# A nanobody against an NADPH-dependent FMN reductase

The surface this nanobody covers on a Lactobacillaceae NADPH-dependent FMN reductase is a largely hydrophobic β-strand flanked by helices. Predictions from structure, not measurements, supply every pose and binding effect described here.

Target sequence: MGQYTHSYTKSWSSLINSYDGIILLFPQDNSDYPASLKNALDYLGKEWDNKPISMVTYGGHGGPQAQIAMKLVLTGFHAKQLAVNPQLSLNPTDNKDLYLSKL

Starting nanobody: EVQLVESGGGLVQAGDSLRLSCTASGRTSSTNIVAWFRQAPGKEREFVSVIFIRGDTQDYADSVRGRFSISADSAKNTVYLQMNSLKPEDTAVYYCAVMRLIRGSGNPFVLILAHWGQGTQVTVSS

Computed backbone of the complex, before any changes:
């Protein structure tokens, strides 16, 4: 049990450390970010320190509250929060769903 | 562990063409997306173009649509940006970014892990 958890954590740590920056792409859900995203971030600590991170949120209003909530989390990790954090409003006239499906 | 080499930049005149290359070495089997960004002096870095390797699907910033084209040669681990009808406002350092998507089954979020090259200068004189 402990070794299994350590192994996943070590793999996750190695992966995060091997890249220069991260983009978090997530929906706004109940004025917040998804719980599963918070769980993924909480597995690590020092790996986020000074890591360049940007956010892309989506939703009916583009996810502004989700970004506010995540900024507090990233501040606690001492991440290097980047200035450009797009908020994508989803409506019938936009092809944002097409871009998301390409991911 | 991924190494990126951008090449193909230079000084050209308005209306000319250039072809940039982004070659990845090391372990590249996990790369899903390659994107080009550019940064002009005194400006923030801006998106230029993206290719989704598996789908051979591309997209472009509106400012370059119709003039630039992105393509991949998987055998050479290389992505190209063909830049036609260059304008002085295209002057910038162009960066290649390789990106890996981390998406668990059922997860509503995606992590996009990015690694940037050092950039190649493109200067377009009028």
């Amino acid at each position: 049990m402990g070794q299994y958890t350590h192994s996943y954590t070590k793999s996750w740590s190695s992966l995060i450390n091997s890249y220069d920056g991260i983009i978090l792409l997530f929906p706004q859900d109940n004025s917040d970010y998804p719980a599963s995203l918070k769980n993924a971030l909480d597995y690590l600590g020092k790996e986020w320190d000074n890591k360049p991170i940007s956010m892309v949120t989506y939703g009916g209003h583009g996810g502004p509250q989700a970004q506010i909530a995540m900024k507090l989390v990233l501040t606690g990790f001492h991440a290097k929060q980047l200035a450009v954090n797009p908020q994508l409003s989803l409506n019938p006239t936009d092809n944002k769903d097409l871009y998301l499906s390409k991911l | 562990e991924v190494q990126l080499v951008e090449s193909g930049g230079g000084l050209v005149q308005a209306g000319d063409s250039l072809r940039l290359s982004c070659t990845a070495s090391g372990r590249t089997s996990s790369t899903n997306i390659v994107a080009w960004f550019r940064q002009a002096p005194g400006k923030e870095r801006e998106f230029v173009s993206v290719i989704f390797i598996r789908g051979d699907t591309q997209d472009y910033a509106d400012s370059v649509r119709g003039r630039f084209s992105i393509s991949a040669d998987s055998a050479k681990n290389t992505v190209y940006l063909q830049m036609n009808s260059l304008k002085p406002e295209d002057t910038a350092v162009y960066y290649c970014a390789v990106m890996r998507l981390i998406r668990g089954s059922g997860n509503p979020f995606v992590l996009i892990l990015a690694h940037w090259g050092q950039g190649t200068q493109v200067t377009v004189s009028s």

Numbering is sequential along each chain, not an antibody scheme. The binder's CDR3 runs along the target strand, with Val110, Ile112 and Ala114 making backbone hydrogen bonds to the target's Leu25, Ile23 and Asp20/Gly21, respectively. Each design alters the template, the best sequence up to that point.

## T57W+I102M+L111W+I112F

The predicted effect is neutral for binding. The binder's Leu111 touches only the target's Trp12, whereas tryptophan also reaches Ile22, Leu24, Leu37, Leu41 and Trp48. Binder Met102 adds contact with target Trp12 and binder Phe112 with target Leu25, while Trp57 makes no lasting contact. The added hydrophobic contact brings no net gain, and the template stays.

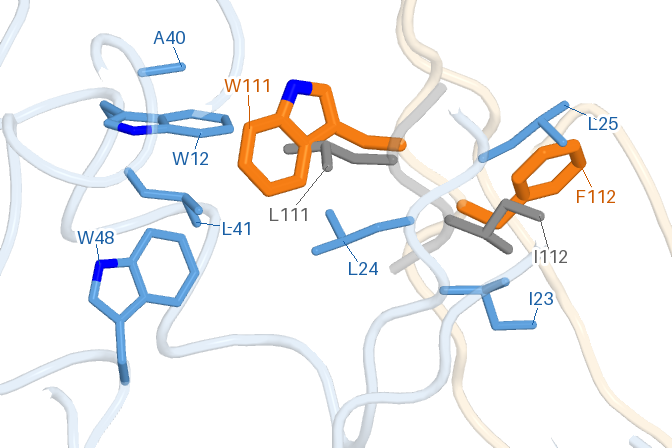
L111W and I112F near target Trp12, Leu25 and Trp48, with old side chains gray, new ones orange and target residues blue. The close-ups each come from a single predicted structure, whose polar contacts are dashed; the text counts only contacts that most of the models share.

## F52R+T57S+P108G+F109K

In the model, this form performs far worse than the template and has no reliable pose. In the template, binder Phe109 sits among the target's Phe26, Ser36, Leu37 and Ala40, and binder Pro108 rests against target Pro27 and Pro34. Lysine brings charge to a mostly nonpolar site, and glycine loosens the loop. Either could be costly, as could losing binder Phe52's contacts with target Lys102 and Leu103.

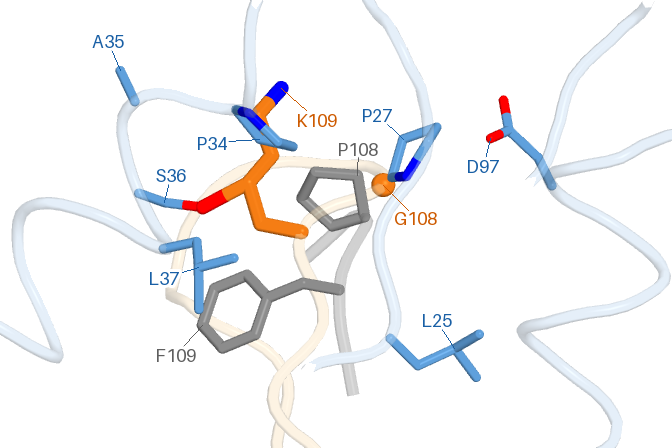
F109K and P108G near target Pro27, Pro34 and Leu37.

## L113W

This variant is predicted to perform far worse than the template. The binder's Leu113 fits among the target's Leu15, Tyr19 and Ile22; with tryptophan, no credible complex emerges. The indole is probably too large for this space, and because position 113 lies between hydrogen-bonded residues, crowding could disturb the strand pairing.

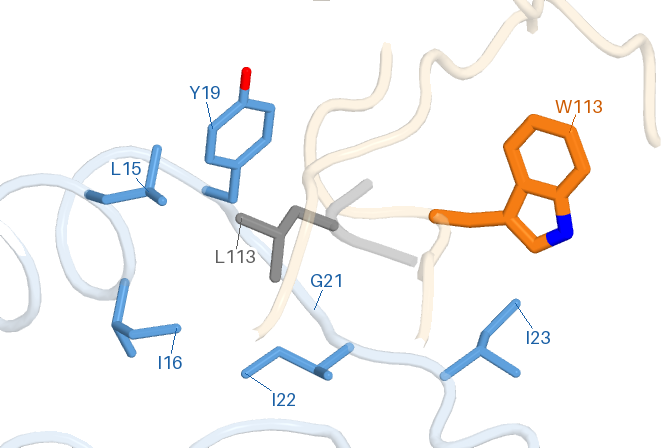
L113W laid onto the earlier pose, near target Leu15, Tyr19 and Ile22.

## A114F

With A114F, the binder is predicted to hold the target more tightly. Its Ala114 offers only backbone hydrogen bonds to the target's Asp20 and Gly21. Phenylalanine keeps them and lays its ring against Asp20, Gly21, Ile22 and Ile23, plausibly burying surface that a methyl group cannot reach. This design becomes the template.

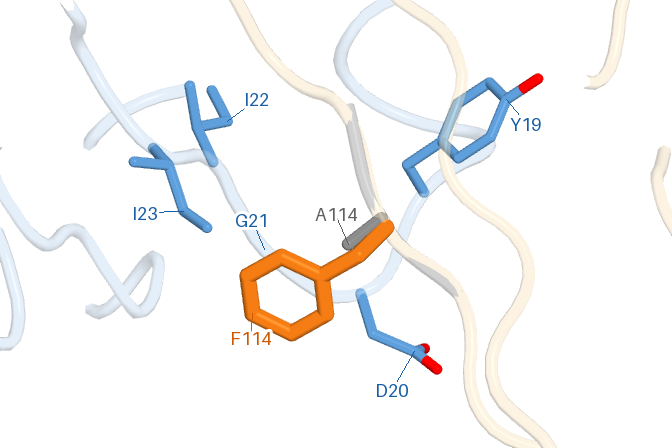
A114F beside target Asp20, Gly21, Ile22 and Ile23.

## I102T+P108T+V110H+F114G

The model indicates a much weaker interface, with no dependable pose. The changes remove the binder's new Phe114 ring and put polar side chains where Ile102, Pro108 and Val110 meet the target's Leu15, Pro27/Pro34 and Leu25, respectively. Glycine also favors a strand poorly. The individual costs cannot be separated.

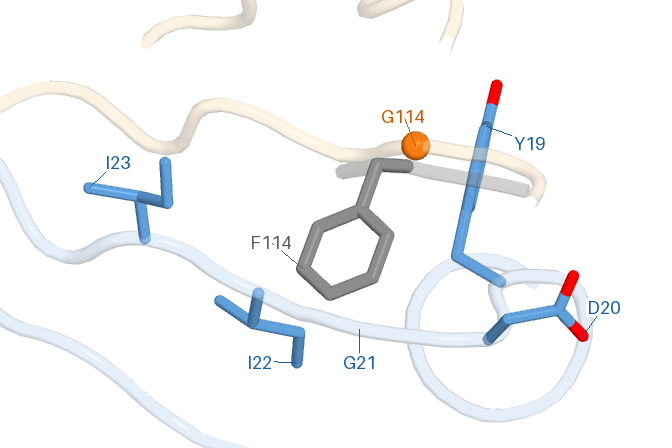
F114G beside target Asp20, Gly21 and Ile23.

## F52I

F52I is expected to leave binding about as it is. In CDR2, the binder's Phe52 touches target Leu103, while isoleucine meets Ser101 instead. An aromatic ring seems unnecessary here, and the change is not kept.

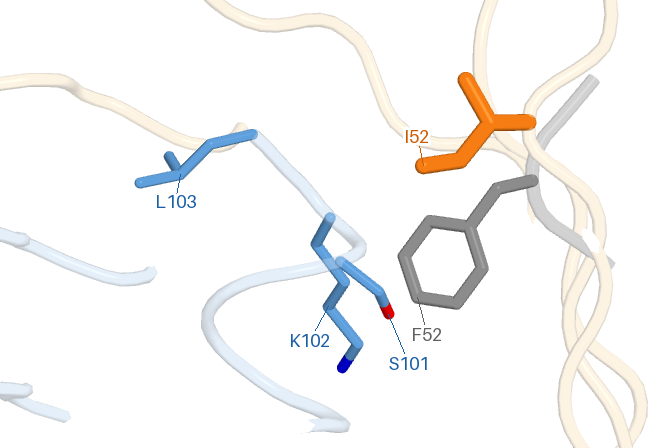
F52I near target Ser101, Lys102 and Leu103.

## L111I

The computed effect on binding is neutral. Like leucine, the binder's Ile111 touches target Trp12, and it also reaches Leu24 and Leu37. The hydrophobic site appears to accept either shape, so the template stays.

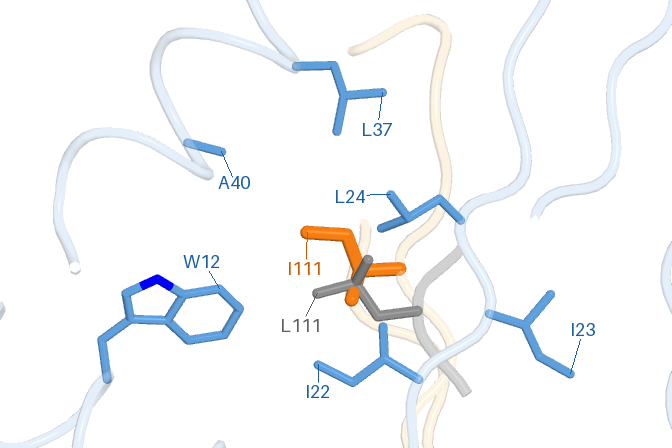
L111I near target Trp12, Leu24 and Leu37.

## R54S+T57S+M99F+L111I

This form is predicted to perform far better than the template. Binder Met99 has no persistent contact, but Phe99 meets Leu100 in the target's C-terminal helix, and the binder's framework Phe37 now engages Leu100 and Ser101. Binder Ile111 adds target Leu24, while positions 54 and 57 lack steady contacts before and after. Target Leu15 trades binder Ile102 for Arg100, and binder Phe52 leaves target Leu103.

Since L111I alone is neutral, a new hydrophobic cluster around the target's Leu100 is an attractive explanation, but no design isolates M99F or the serines. All four changes enter the template.

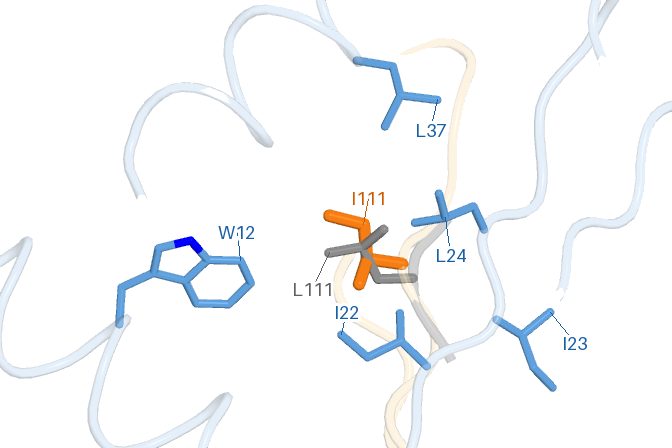
L111I near target Trp12, Ile22 and Leu24.

## R27S+I111F+L113Y+F114Q

The variant is predicted to perform far worse than the template, and no trustworthy pose is found. Binder Tyr113 puts a ring where leucine fits among target Leu15, Ile16, Tyr19 and Ile22, recalling L113W. Polar Gln114 replaces the phenyl that covers the target strand and now also reaches Leu103. Both are plausible causes, though the binder also loses Arg27's side chain beside target Leu15 and gains bulk at 111.

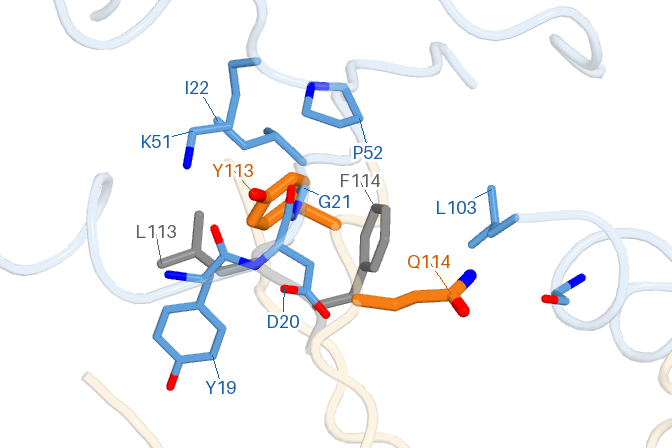
F114Q and L113Y laid onto the earlier pose, near target Tyr19, Ile22 and Leu103.

## N107L+F109R+I111M+I112F

This design is predicted to bind far more loosely, in a shifted pose. Binder Arg109 keeps none of phenylalanine's contacts with target Phe26, Ser36, Leu37 and Ala40. Binder Leu107 finds target Tyr8 and Trp12, Met111 adds Ile22, and Phe112 moves its side-chain contact from Ile23 to Leu25. The binder's Arg27 and Pro108 lose their holds on target Leu15/Tyr19 and Pro27, respectively. Vacating the nonpolar site at 109 is the likeliest cause, although it is not tested alone.

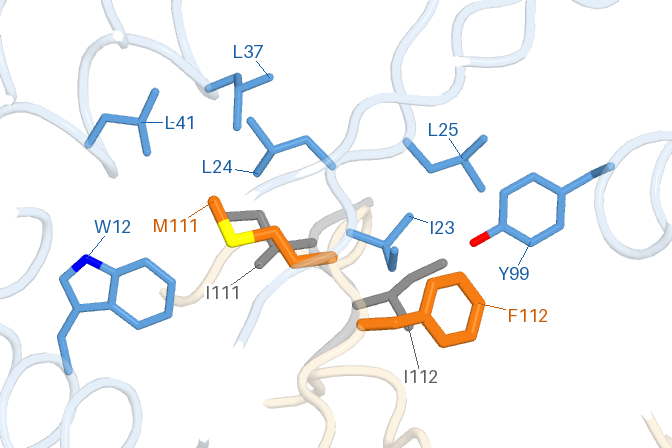
I111M and I112F near target Trp12, Ile23, Leu24 and Leu25.

## G55D

The model leaves the interface essentially intact. Neither glycine nor aspartate at this CDR2 position stays in contact with the target, so the charge presumably faces solvent. The template retains glycine.

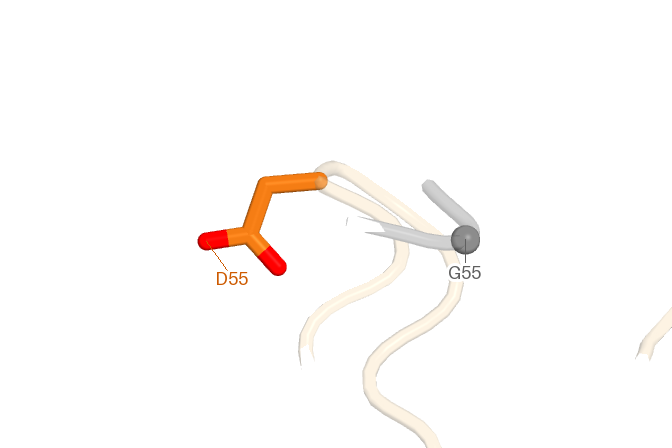
G55D with the old binder laid onto the new pose, and no target residue close enough to draw.

## T28V

T28V is expected to make little difference to binding. In CDR1, the binder's Thr28 only grazes target Tyr19. Valine, similar in shape but nonpolar, makes fuller contact without a clear benefit, and is not adopted.

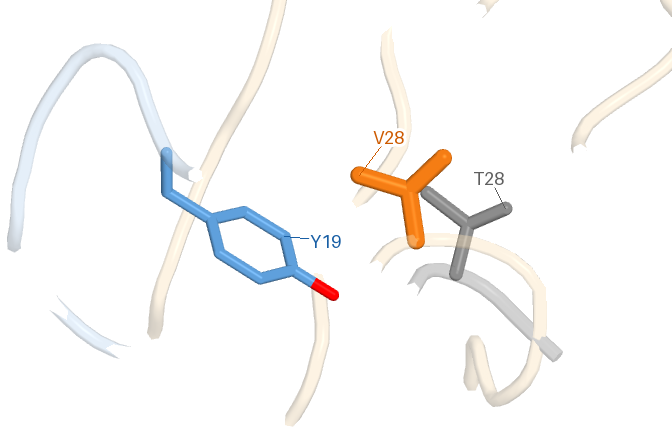
T28V beside target Tyr19.

## T28Y+P108I+F109S+L113Y

The predicted effect is strongly unfavorable for binding, and the pose is unresolved. Binder Ser109 is too small and polar to replace a phenyl against target Phe26 and Leu37, Ile108 removes proline's constraint, and Tyr113 probably crowds the space by target Leu15 and Ile22. Tyr28 adds bulk near target Tyr19. The result fits the earlier losses without singling out a change.

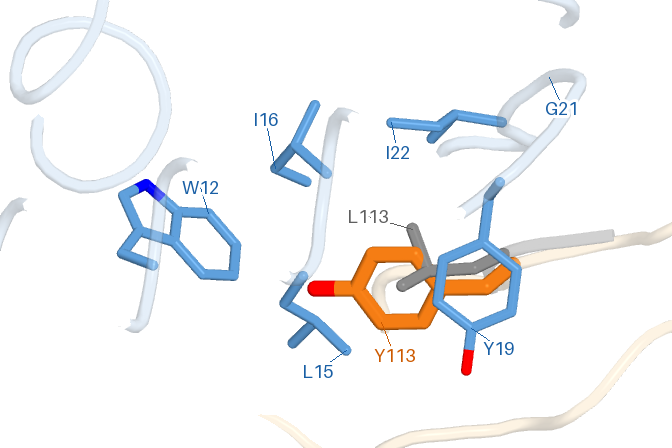
L113Y near target Leu15, Ile16, Tyr19 and Ile22.

## V110T

In the model, this form performs on a par with the template. Binder Thr110 preserves valine's backbone hydrogen bond and side-chain contact with target Leu25. Both residues are β-branched and suit a strand, which may matter more here than polarity. Valine stays.

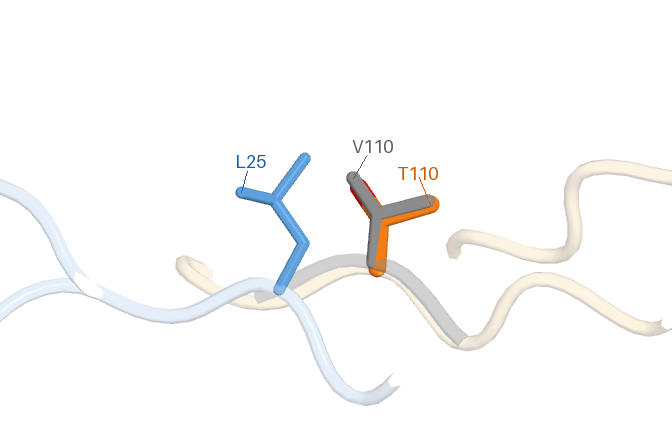
V110T beside target Leu25.

## I111L

This variant is predicted to match the template. Restoring the binder's leucine keeps contact with target Trp12 and gives up Leu24. The reversal suggests that the earlier large gain depends on R54S, T57S or M99F, alone or together. Isoleucine stays.

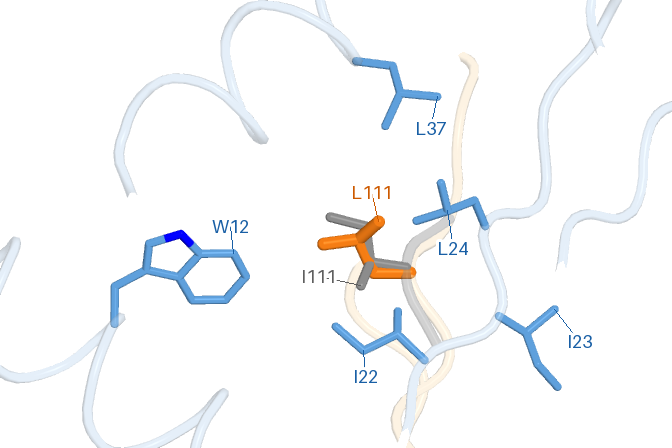
I111L near target Trp12 and Leu24.

## R27I

With R27I, the binder is predicted to hold the target much as the template does. Its Arg27 touches target Leu15 and makes a backbone hydrogen bond to Tyr19, whereas isoleucine merely brushes Tyr19. These CDR1 contacts appear dispensable, and the template is unchanged.

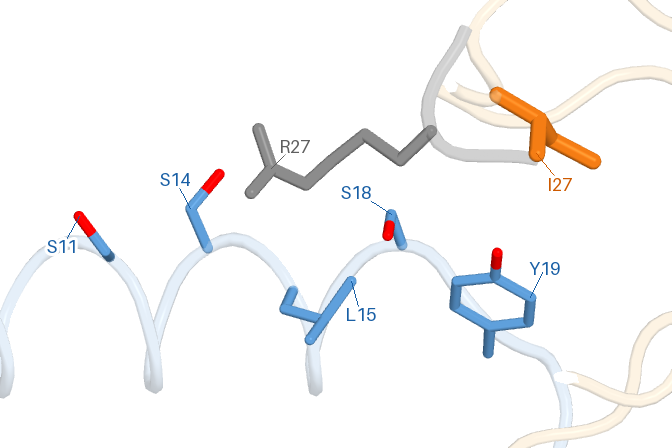
R27I near target Leu15, Ser18 and Tyr19.

## The resulting design

The best design carries R54S+T57S+M99F+L111I+A114F. It is predicted to bind far better than the starting nanobody, with moderate confidence in the modelled interface.

Final sequence: EVQLVESGGGLVQAGDSLRLSCTASGRTSSTNIVAWFRQAPGKEREFVSVIFISGDSQDYADSVRGRFSISADSAKNTVYLQMNSLKPEDTAVYYCAVFRLIRGSGNPFVIILFHWGQGTQVTVSS

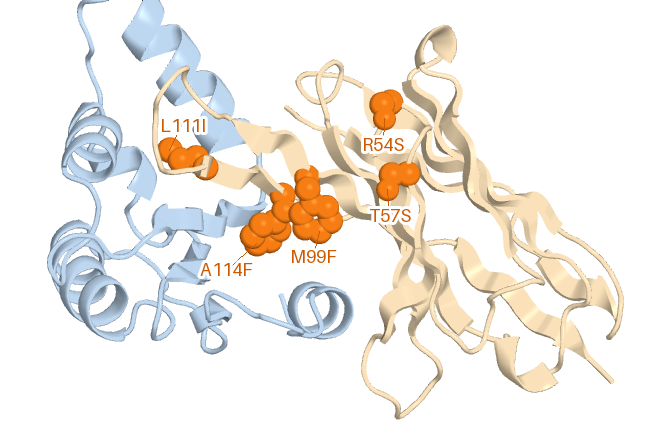
The final complex, with the target pale blue, the binder pale orange and side chains that differ from the start as orange spheres.

## What this target wants

The predictions favor a CDR3 that pairs its backbone with the target strand from Asp20 to Leu25 and covers the neighboring hydrophobic surface. On the binder, they favor a leucine-sized side chain at 113 and phenylalanine at 114, both supported by single changes. They also favor keeping Pro108 and Phe109, and Phe99 beside Phe37 against target Leu100, though that evidence comes from combined changes.

Binder position 110 accepts valine or threonine, and 111 accepts leucine, isoleucine and, alongside other changes, tryptophan. Single changes at 27, 28, 52 and 55 have little predicted effect. The features to avoid are large aromatics at 113, charged or small polar residues at 109, and loss of the proline at 108 or the ring at 114. Extra contacts alone do not ensure a predicted gain.